Designing a minibinder against a Methanomicrobia chorismate mutase domain

A tyrosine on one of the target's helices stands out at this site, with leucines and methionines nearby and charged residues around them. The target is a chorismate mutase domain-containing protein from Methanomicrobia, and the binder is a helical protein of 77 residues. All structures and effects described here come from computation, and real binding may differ.

Target sequence: MSAEESKLGEIRKGIDEIDDAIADLLSKRRQCATEAKEEKLRLKKPLRDRQREKEVVEKWCERASRSGSRSRGGDKHGLSEEMMKKMAELIIEYTVKNEMEE

Starting binder: MLQELFDGIQNAIRAPNDEAAIRSAQQTLRQARRVRRRLEESGINERAVDEVSLIIILIRYTIGQDKKDLERRRRAQ

Here is the predicted structure of the unmutated complex.
């Protein structure tokens, strides 16, 4: 195995580790959502809070905008606000689905 | 292009049961991998490659979680 191929292999392992960390954070986020559900039930509050969901989506979009503005001339590796909005909406929908099923 | 992948994930989330959700998500995952491969081969849109890669992570995450839920439900039976 050449040194160039070994370096590529190391970069790929780093990417895999980052992807694993993202999955772990999503799992932790779901755990927090479960804890929030239990508290909502104790307080006799609705499980679905549309205003809070909207705020969460807006925060995801703000994070994308802030990240993009830090790059020189537009970050071609950054995520668009539209992409961040869609991702946040899907993650929220998945979380709500799981809350309603349990 | 990306819309089709978003629609696929949303359909899987809305599936009537865990088995259907997993099957639908696995189909969308295969589609997303094909889309990413084509984008990588073209070499002209690195942002799109990054976006599809994140979509793939989300799809794989939901599959993993749904499989855990399915296993838990089967043990409760």
């Amino acid at each position: 195995m050449s040194a160039e191929e070994s370096k590529l292999g190391e970069i790929r392992k780093g990417i895999d580790e980052i992807d694993d960390a993202i999955a772990d954070l999503l799992s932790k986020r779901r755990q927090c959502a479960t804890e929030a559900k239990e508290e909502k039930l104790r307080l006799k509050k609705p499980l679905r809070d549309r205003q809070r969901e909207k705020e969460v989506v807006e925060k995801w979009c703000e994070r994308a905008s802030r990240s993009g503005s830090r790059s020189r001339g537009g970050d071609k590796h950054g995520l668009s606000e539209e992409m961040m909005k869609k991702m946040a909406e899907l993650i929220i929908e998945y979380t709500v689905k799981n809350e309603m099923e349990e | 292009m990306l819309q089709e992948l978003f629609d696929g994930i949303q359909n899987a989330i809305r599936a009537p049961n865990d088995e259907a959700a997993i099957r639908s998500a696995q189909q969308t995952l295969r589609q997303a991998r094909r889309v990413r491969r084509r984008l990588e081969e073209s070499g002209i849109n690195e942002r799109a490659v990054d976006e599809v890669s994140l979509i793939i992570i989300l799809i794989r995450y939901t599959i993993g979680q749904d499989k855990k839920d399915l296993e838990r439900r089967r043990r409760a039976q």

The binder's first helix lies along target Met83 to Lys97. Its third helix runs from the target's loop at Asp75 to Ser80 toward Arg30 and the tyrosine, Tyr94. Each round mutates the binder and compares the result with the incumbent, the best design so far.

1. Q: What do Gln10His and Gln65Phe do together? A: Computed binding goes down sharply, and the starting design stays. Gln10 in the first helix had hydrogen-bonded to target Glu93, while Gln65 in the third bonded to target Arg30 and lay against Tyr94. Phenylalanine cannot replace that bond, but the variant has no reliable predicted placement, and neither mutation can be singled out.

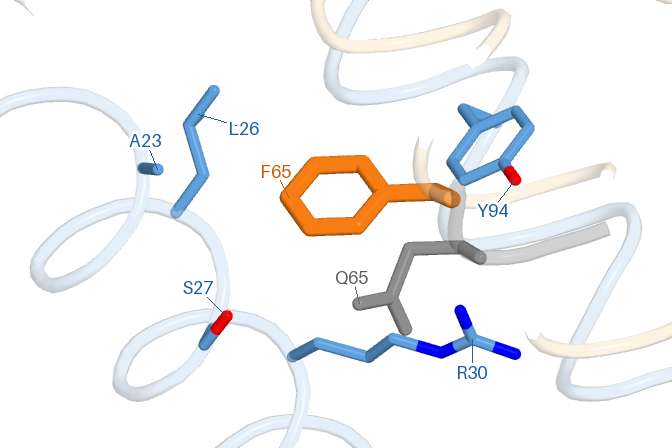
Gln65Phe near target Arg30 and Tyr94, with the old side chain gray, the new one orange and target residues blue, as in all close-ups. Throughout, dashed lines are the polar contacts of just the one model drawn; the description keeps to bonds found in a majority of the models.

2. Q: How does Leu54Asn, in the third helix, fare? A: It comes out far behind in the prediction and is dropped. Leu54 had rested against target Leu79, and with asparagine the model cannot place the binder with confidence. A polar amide probably suits this greasy patch poorly.

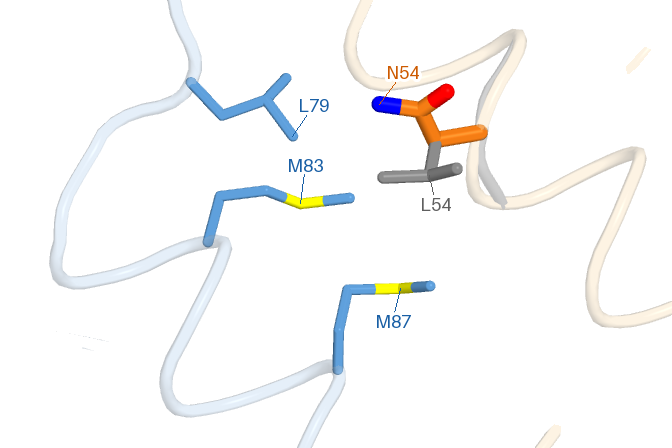
Leu54Asn, overlaid on the earlier design's pose, with target Leu79, Met83 and Met87.

3. Q: What follows from Arg47Gln, near the start of that helix? A: Computed binding holds steady, so the incumbent stays. Arginine hydrogen-bonded to the target backbone at Asp75 and Gly78, whereas glutamine keeps only the Gly78 bond. Neither the positive charge nor the longer reach seems necessary.

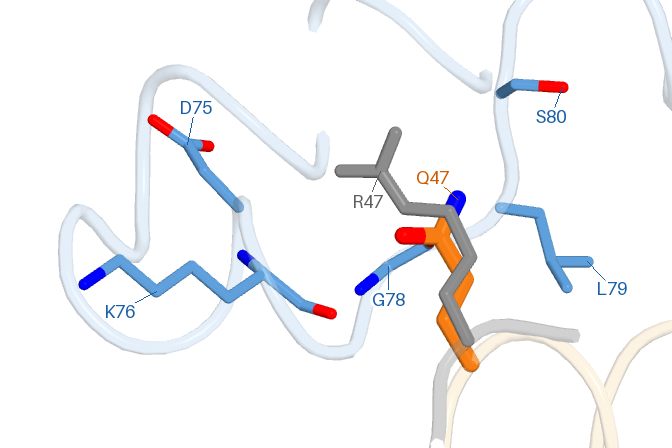
Arg47Gln beside the target loop carrying Asp75 and Gly78.

4. Q: What is the effect of Thr62Met, farther along the third helix? A: Computed binding goes up, and this design becomes the incumbent. Threonine already touched target Tyr94; methionine keeps that packing and adds a hydrogen bond through its backbone. Binder Ile13 also gains contact with target Leu90, and binder Gln65 settles against target Arg30. A longer, flexible, nonpolar side chain plausibly fits the aromatic ring better.

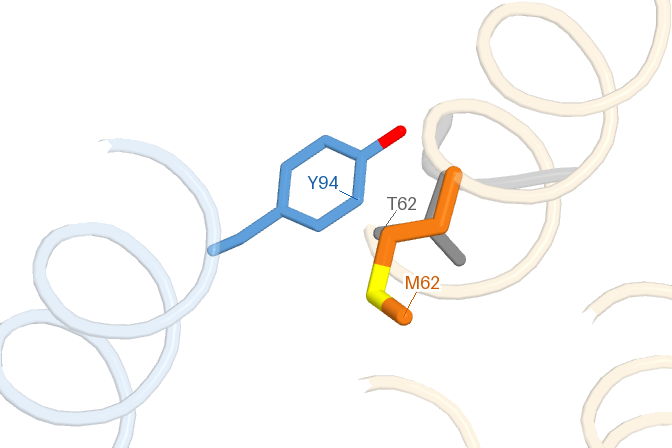
Thr62Met with target Tyr94.

5. Q: And Asp66Val, one helical turn later? A: The calculation disfavors it, and Asp66 stays. Aspartate hydrogen-bonded to target Tyr94 and packed against it, while valine only grazes it. Binder Met62 also loses its backbone bond to Tyr94. The likely lesson is that this position needs a polar partner for the tyrosine, which valine cannot provide.

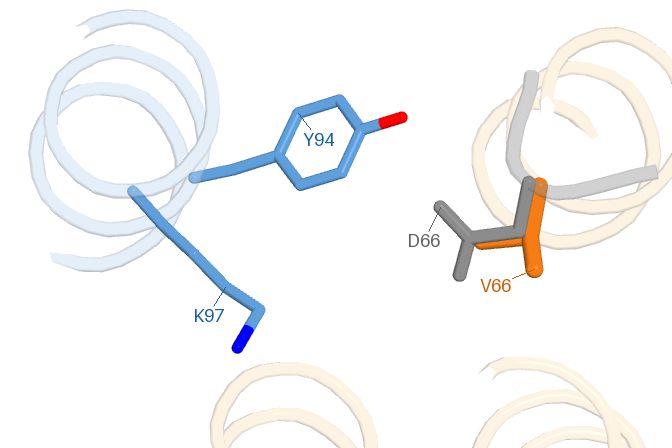
Asp66Val with target Tyr94 and Lys97.

6. Q: How does Ile13Met, in the first helix, compare? A: The prediction is about level, and Ile13 is retained. Both side chains lie against target Leu90, Glu93, Tyr94 and Lys97. The backbone bond to Lys97 disappears, while binder Gln65 gains a bond to target Ser27. Either nonpolar residue appears able to cover this surface.

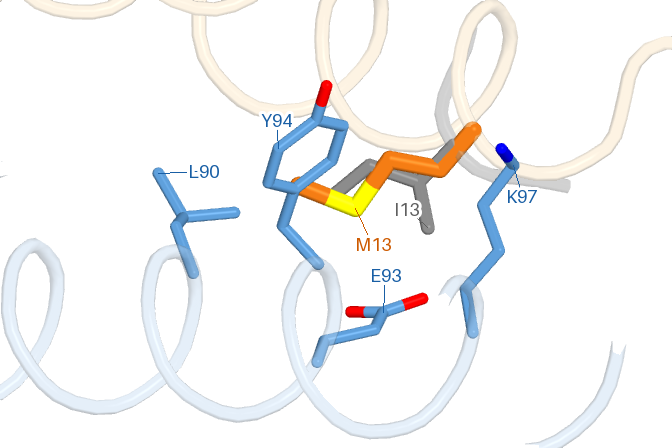
Ile13Met among target Leu90, Glu93, Tyr94 and Lys97.

7. Q: What does reversing a charge with Arg47Asp do? A: Computed binding hardly moves, and the mutation is set aside. Arginine's bond to the backbone of target Gly78 is lost, and aspartate merely brushes target Lys76. This suggests that the loop contact contributes little.

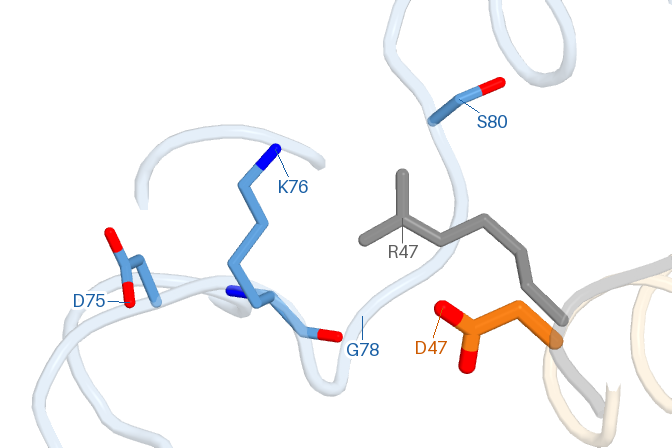
Arg47Asp near target Lys76 and Gly78.

8. Q: What comes of pairing Asp18Leu with Tyr61Trp? A: The pair comes out ahead in the prediction, and both are carried forward. Asp18, in the second helix, sat near the like charge of target Glu101; leucine removes that charge and makes no lasting contact. In the third helix, Tyr61 touched target Leu26 and Tyr94 and bonded to the Leu26 backbone. Tryptophan gives up that bond, but extends the packing to target Ala23, Ser27 and Arg30 and hydrogen-bonds to Ser27. Binder Gln65 also bonds to Ser27, while Met62 loses its backbone bond. Less repulsion, broader aromatic coverage or both could explain the gain.

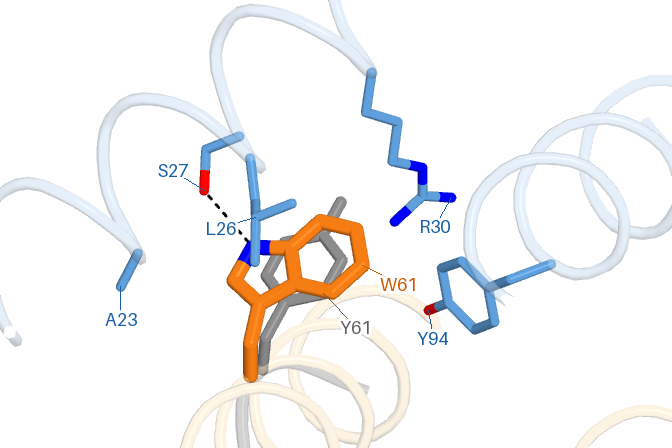
Tyr61Trp with target Ala23, Leu26, Ser27, Arg30 and Tyr94.

9. Q: What happens when Ala25Phe accompanies Arg47Gln? A: The calculation has no clear preference, so neither is kept. Ala25 in the second helix made no regular contact, whereas phenylalanine reaches target Tyr94. Position 47 trades a bond to the backbone of target Asp75 for one to Gly78. Extra packing on the tyrosine does not automatically improve the prediction.

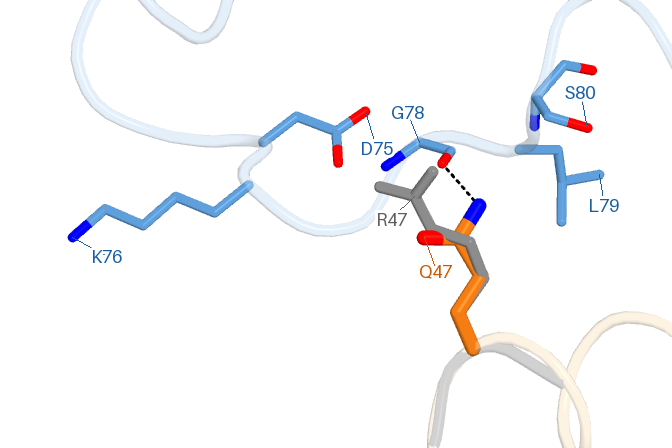
Arg47Gln with target Asp75, Gly78 and neighboring loop residues.

10. Q: How do Gln10Arg and Ile55Leu perform? A: Computed binding is essentially unchanged, and the incumbent stands. Arginine loses glutamine's hydrogen bond to target Glu93 and only skims it, despite their opposite charges. Leucine rests on target Met83 just as isoleucine did, and binder Gln3 gains a bond to target Lys86. The Gln10 bond looks dispensable in this combination.

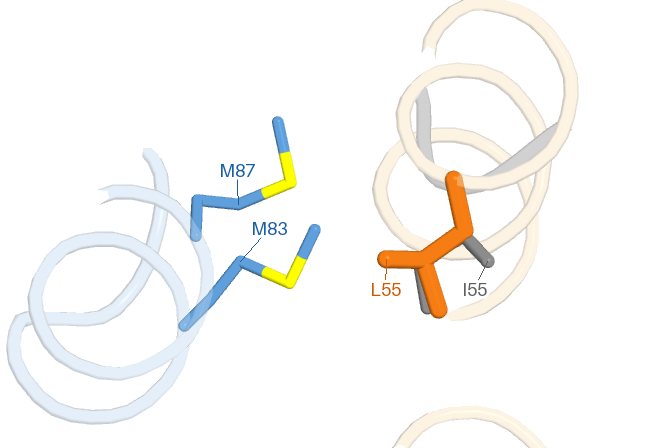
Ile55Leu with target Met83 and Met87.

11. Q: What about Ile13Tyr together with Glu51Tyr? A: Computed binding goes down, and both are discarded. Tyr13 covers the same target residues as isoleucine, exchanging the bond to Lys97 for one to the Leu90 backbone. Tyr51, in the third helix, keeps glutamate's contacts with target Met83 and the Ser80 backbone and adds Leu79, but loses the bond to the Ser80 side chain. Binder Leu54 leaves target Met83 and Met87, and binder Arg14 loses its salt bridge to target Glu93. The bulky rings may disturb the fit, though either could be responsible.

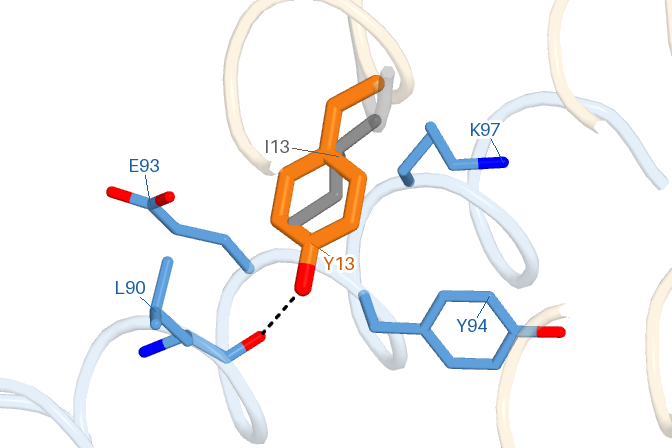
Ile13Tyr with target Leu90, Glu93, Tyr94 and Lys97.

12. Q: How does the shortening mutation Glu51Asp turn out? A: It roughly ties in the prediction, and Glu51 remains. Aspartate still touches target Met83 but no longer hydrogen-bonds to Ser80. Binder Gln10 and Arg14 also let go of target Glu93. Losing such polar links is therefore unlikely, by itself, to explain the previous round.

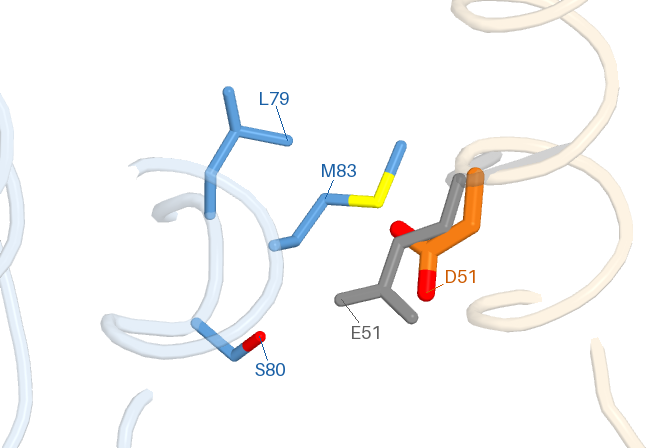
Glu51Asp near target Leu79, Ser80 and Met83.

13. Q: What does Asp66Asn change? A: Computed binding stays about the same, and so does the incumbent. Asparagine preserves aspartate's hydrogen bond to target Tyr94 and also packs against it. Set beside the valine result, this suggests that hydrogen bonding matters here more than negative charge.

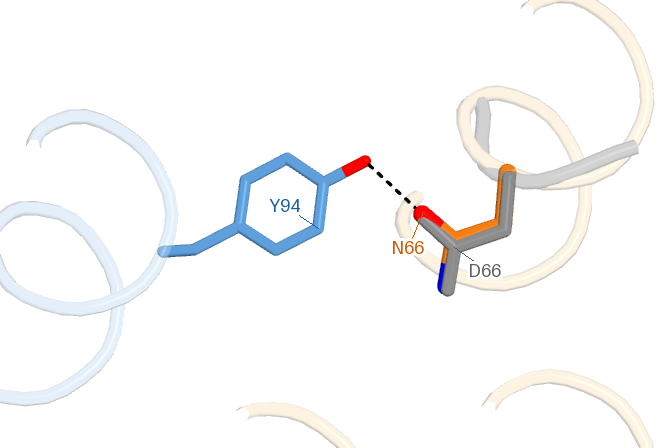
Asp66Asn with target Tyr94.

14. Q: Where does Arg47His leave the design? A: The calculation rates it about equal, and it is not adopted. Histidine bonds to the backbone of target Gly78, where arginine bonded to that of Asp75. Position 47 seems to accept polar residues of quite different shape and charge.

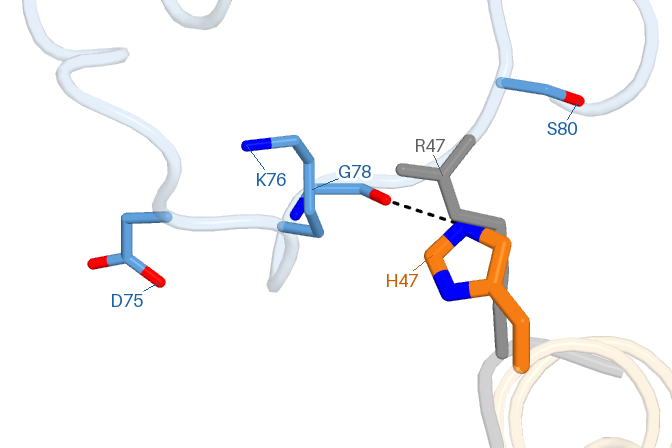
Arg47His beside target Asp75 and Gly78.

15. Q: What results from Phe6Asp with Arg14His, both in the first helix? A: Computed binding shows little change, and neither is taken up. Phe6 lay against target Met83, Lys86 and Leu90; aspartate keeps only Lys86, now forming a salt bridge. His14 replaces arginine's salt bridge to target Glu93 with a hydrogen bond and packing. The new polar contacts may offset the lost hydrophobic ones, but the separate effects are unknown.

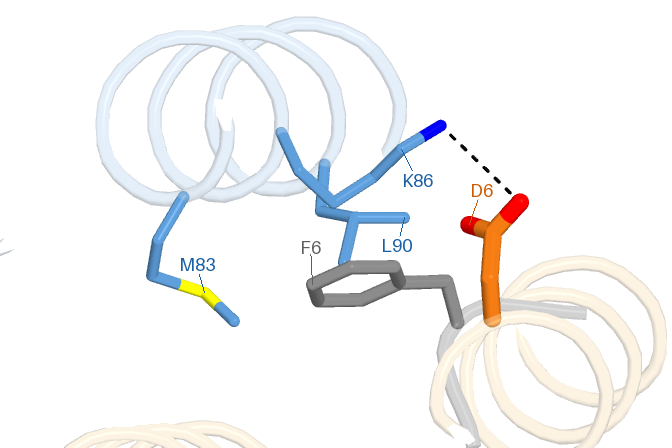
Phe6Asp with target Met83, Lys86 and Leu90.

16. Q: What is the outcome of Asp69Thr, late in the third helix? A: The prediction stays level, and Asp69 is kept. Aspartate formed a salt bridge with target Arg30, which threonine scarcely reaches. A charge pair at the edge of an interface competes with water, which may be why its loss costs so little.

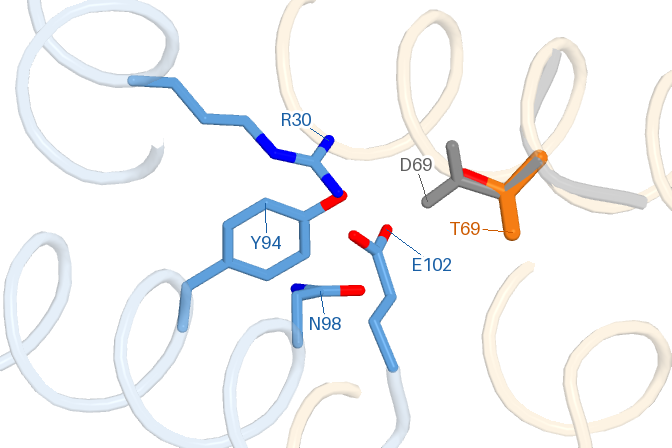
Asp69Thr with target Arg30, Tyr94, Asn98 and Glu102.

17. Q: How does Ile57Leu, midway along that helix, fare? A: The calculation barely distinguishes it from the incumbent, which stays. Leucine lies against target Asp19 and Ile22, as isoleucine did, while binder Leu54 shifts from target Met83 and Met87 to Leu79. Similar size and nonpolar character seem to be enough.

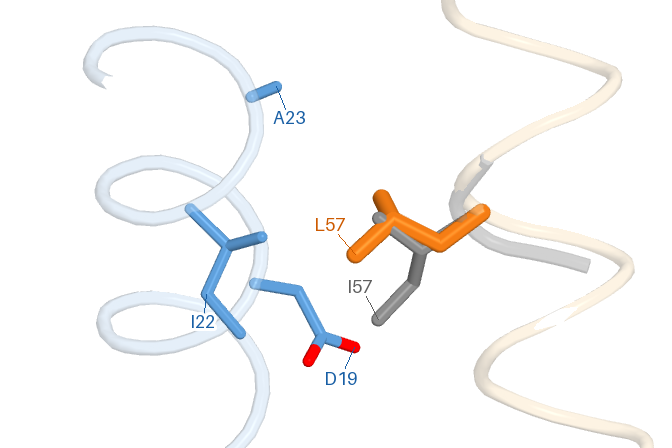
Ile57Leu with target Asp19, Ile22 and Ala23.

The best design overall is that of round 8, carrying Asp18Leu, Tyr61Trp and Thr62Met. It comes out far ahead of the start in the prediction, with a confidently modelled interface.

Final binder: MLQELFDGIQNAIRAPNLEAAIRSAQQTLRQARRVRRRLEESGINERAVDEVSLIIILIRWMIGQDKKDLERRRRAQ

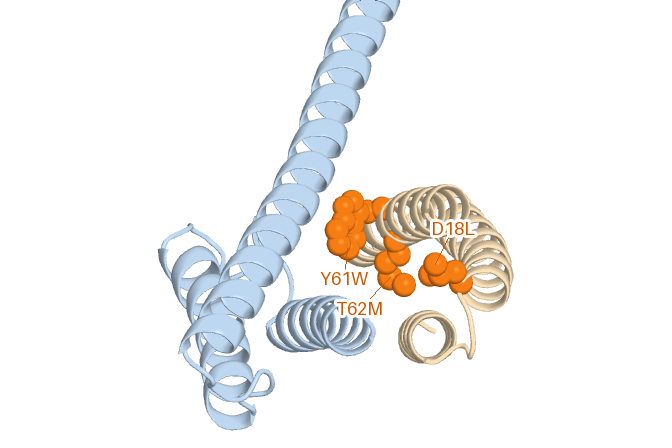
The final complex, with the target pale blue, the binder pale orange and side chains that differ from the start as orange spheres.

So what does this target want from a binder? The predictions favor close packing around target Tyr94, with methionine at binder position 62 and a hydrogen-bonding aspartate or asparagine at 66. They also favor tryptophan at 61, against target Ala23 to Arg30, combined with an uncharged residue at 18, although these were only tested together.

The modelled interface further rests on nonpolar binder residues: Leu54, Ile55 and Leu58 along target Met83, Met87 and Leu90, Ile57 against target Ile22, and Ile13 between target Leu90 and Lys97. Similar side chains are tolerated at 13, 55 and 57, and the polar contacts from 47, 51 and 69 appear optional. The predictions argue against asparagine at 54, valine at 66, tyrosines at both 13 and 51, and histidine at 10 combined with phenylalanine at 65.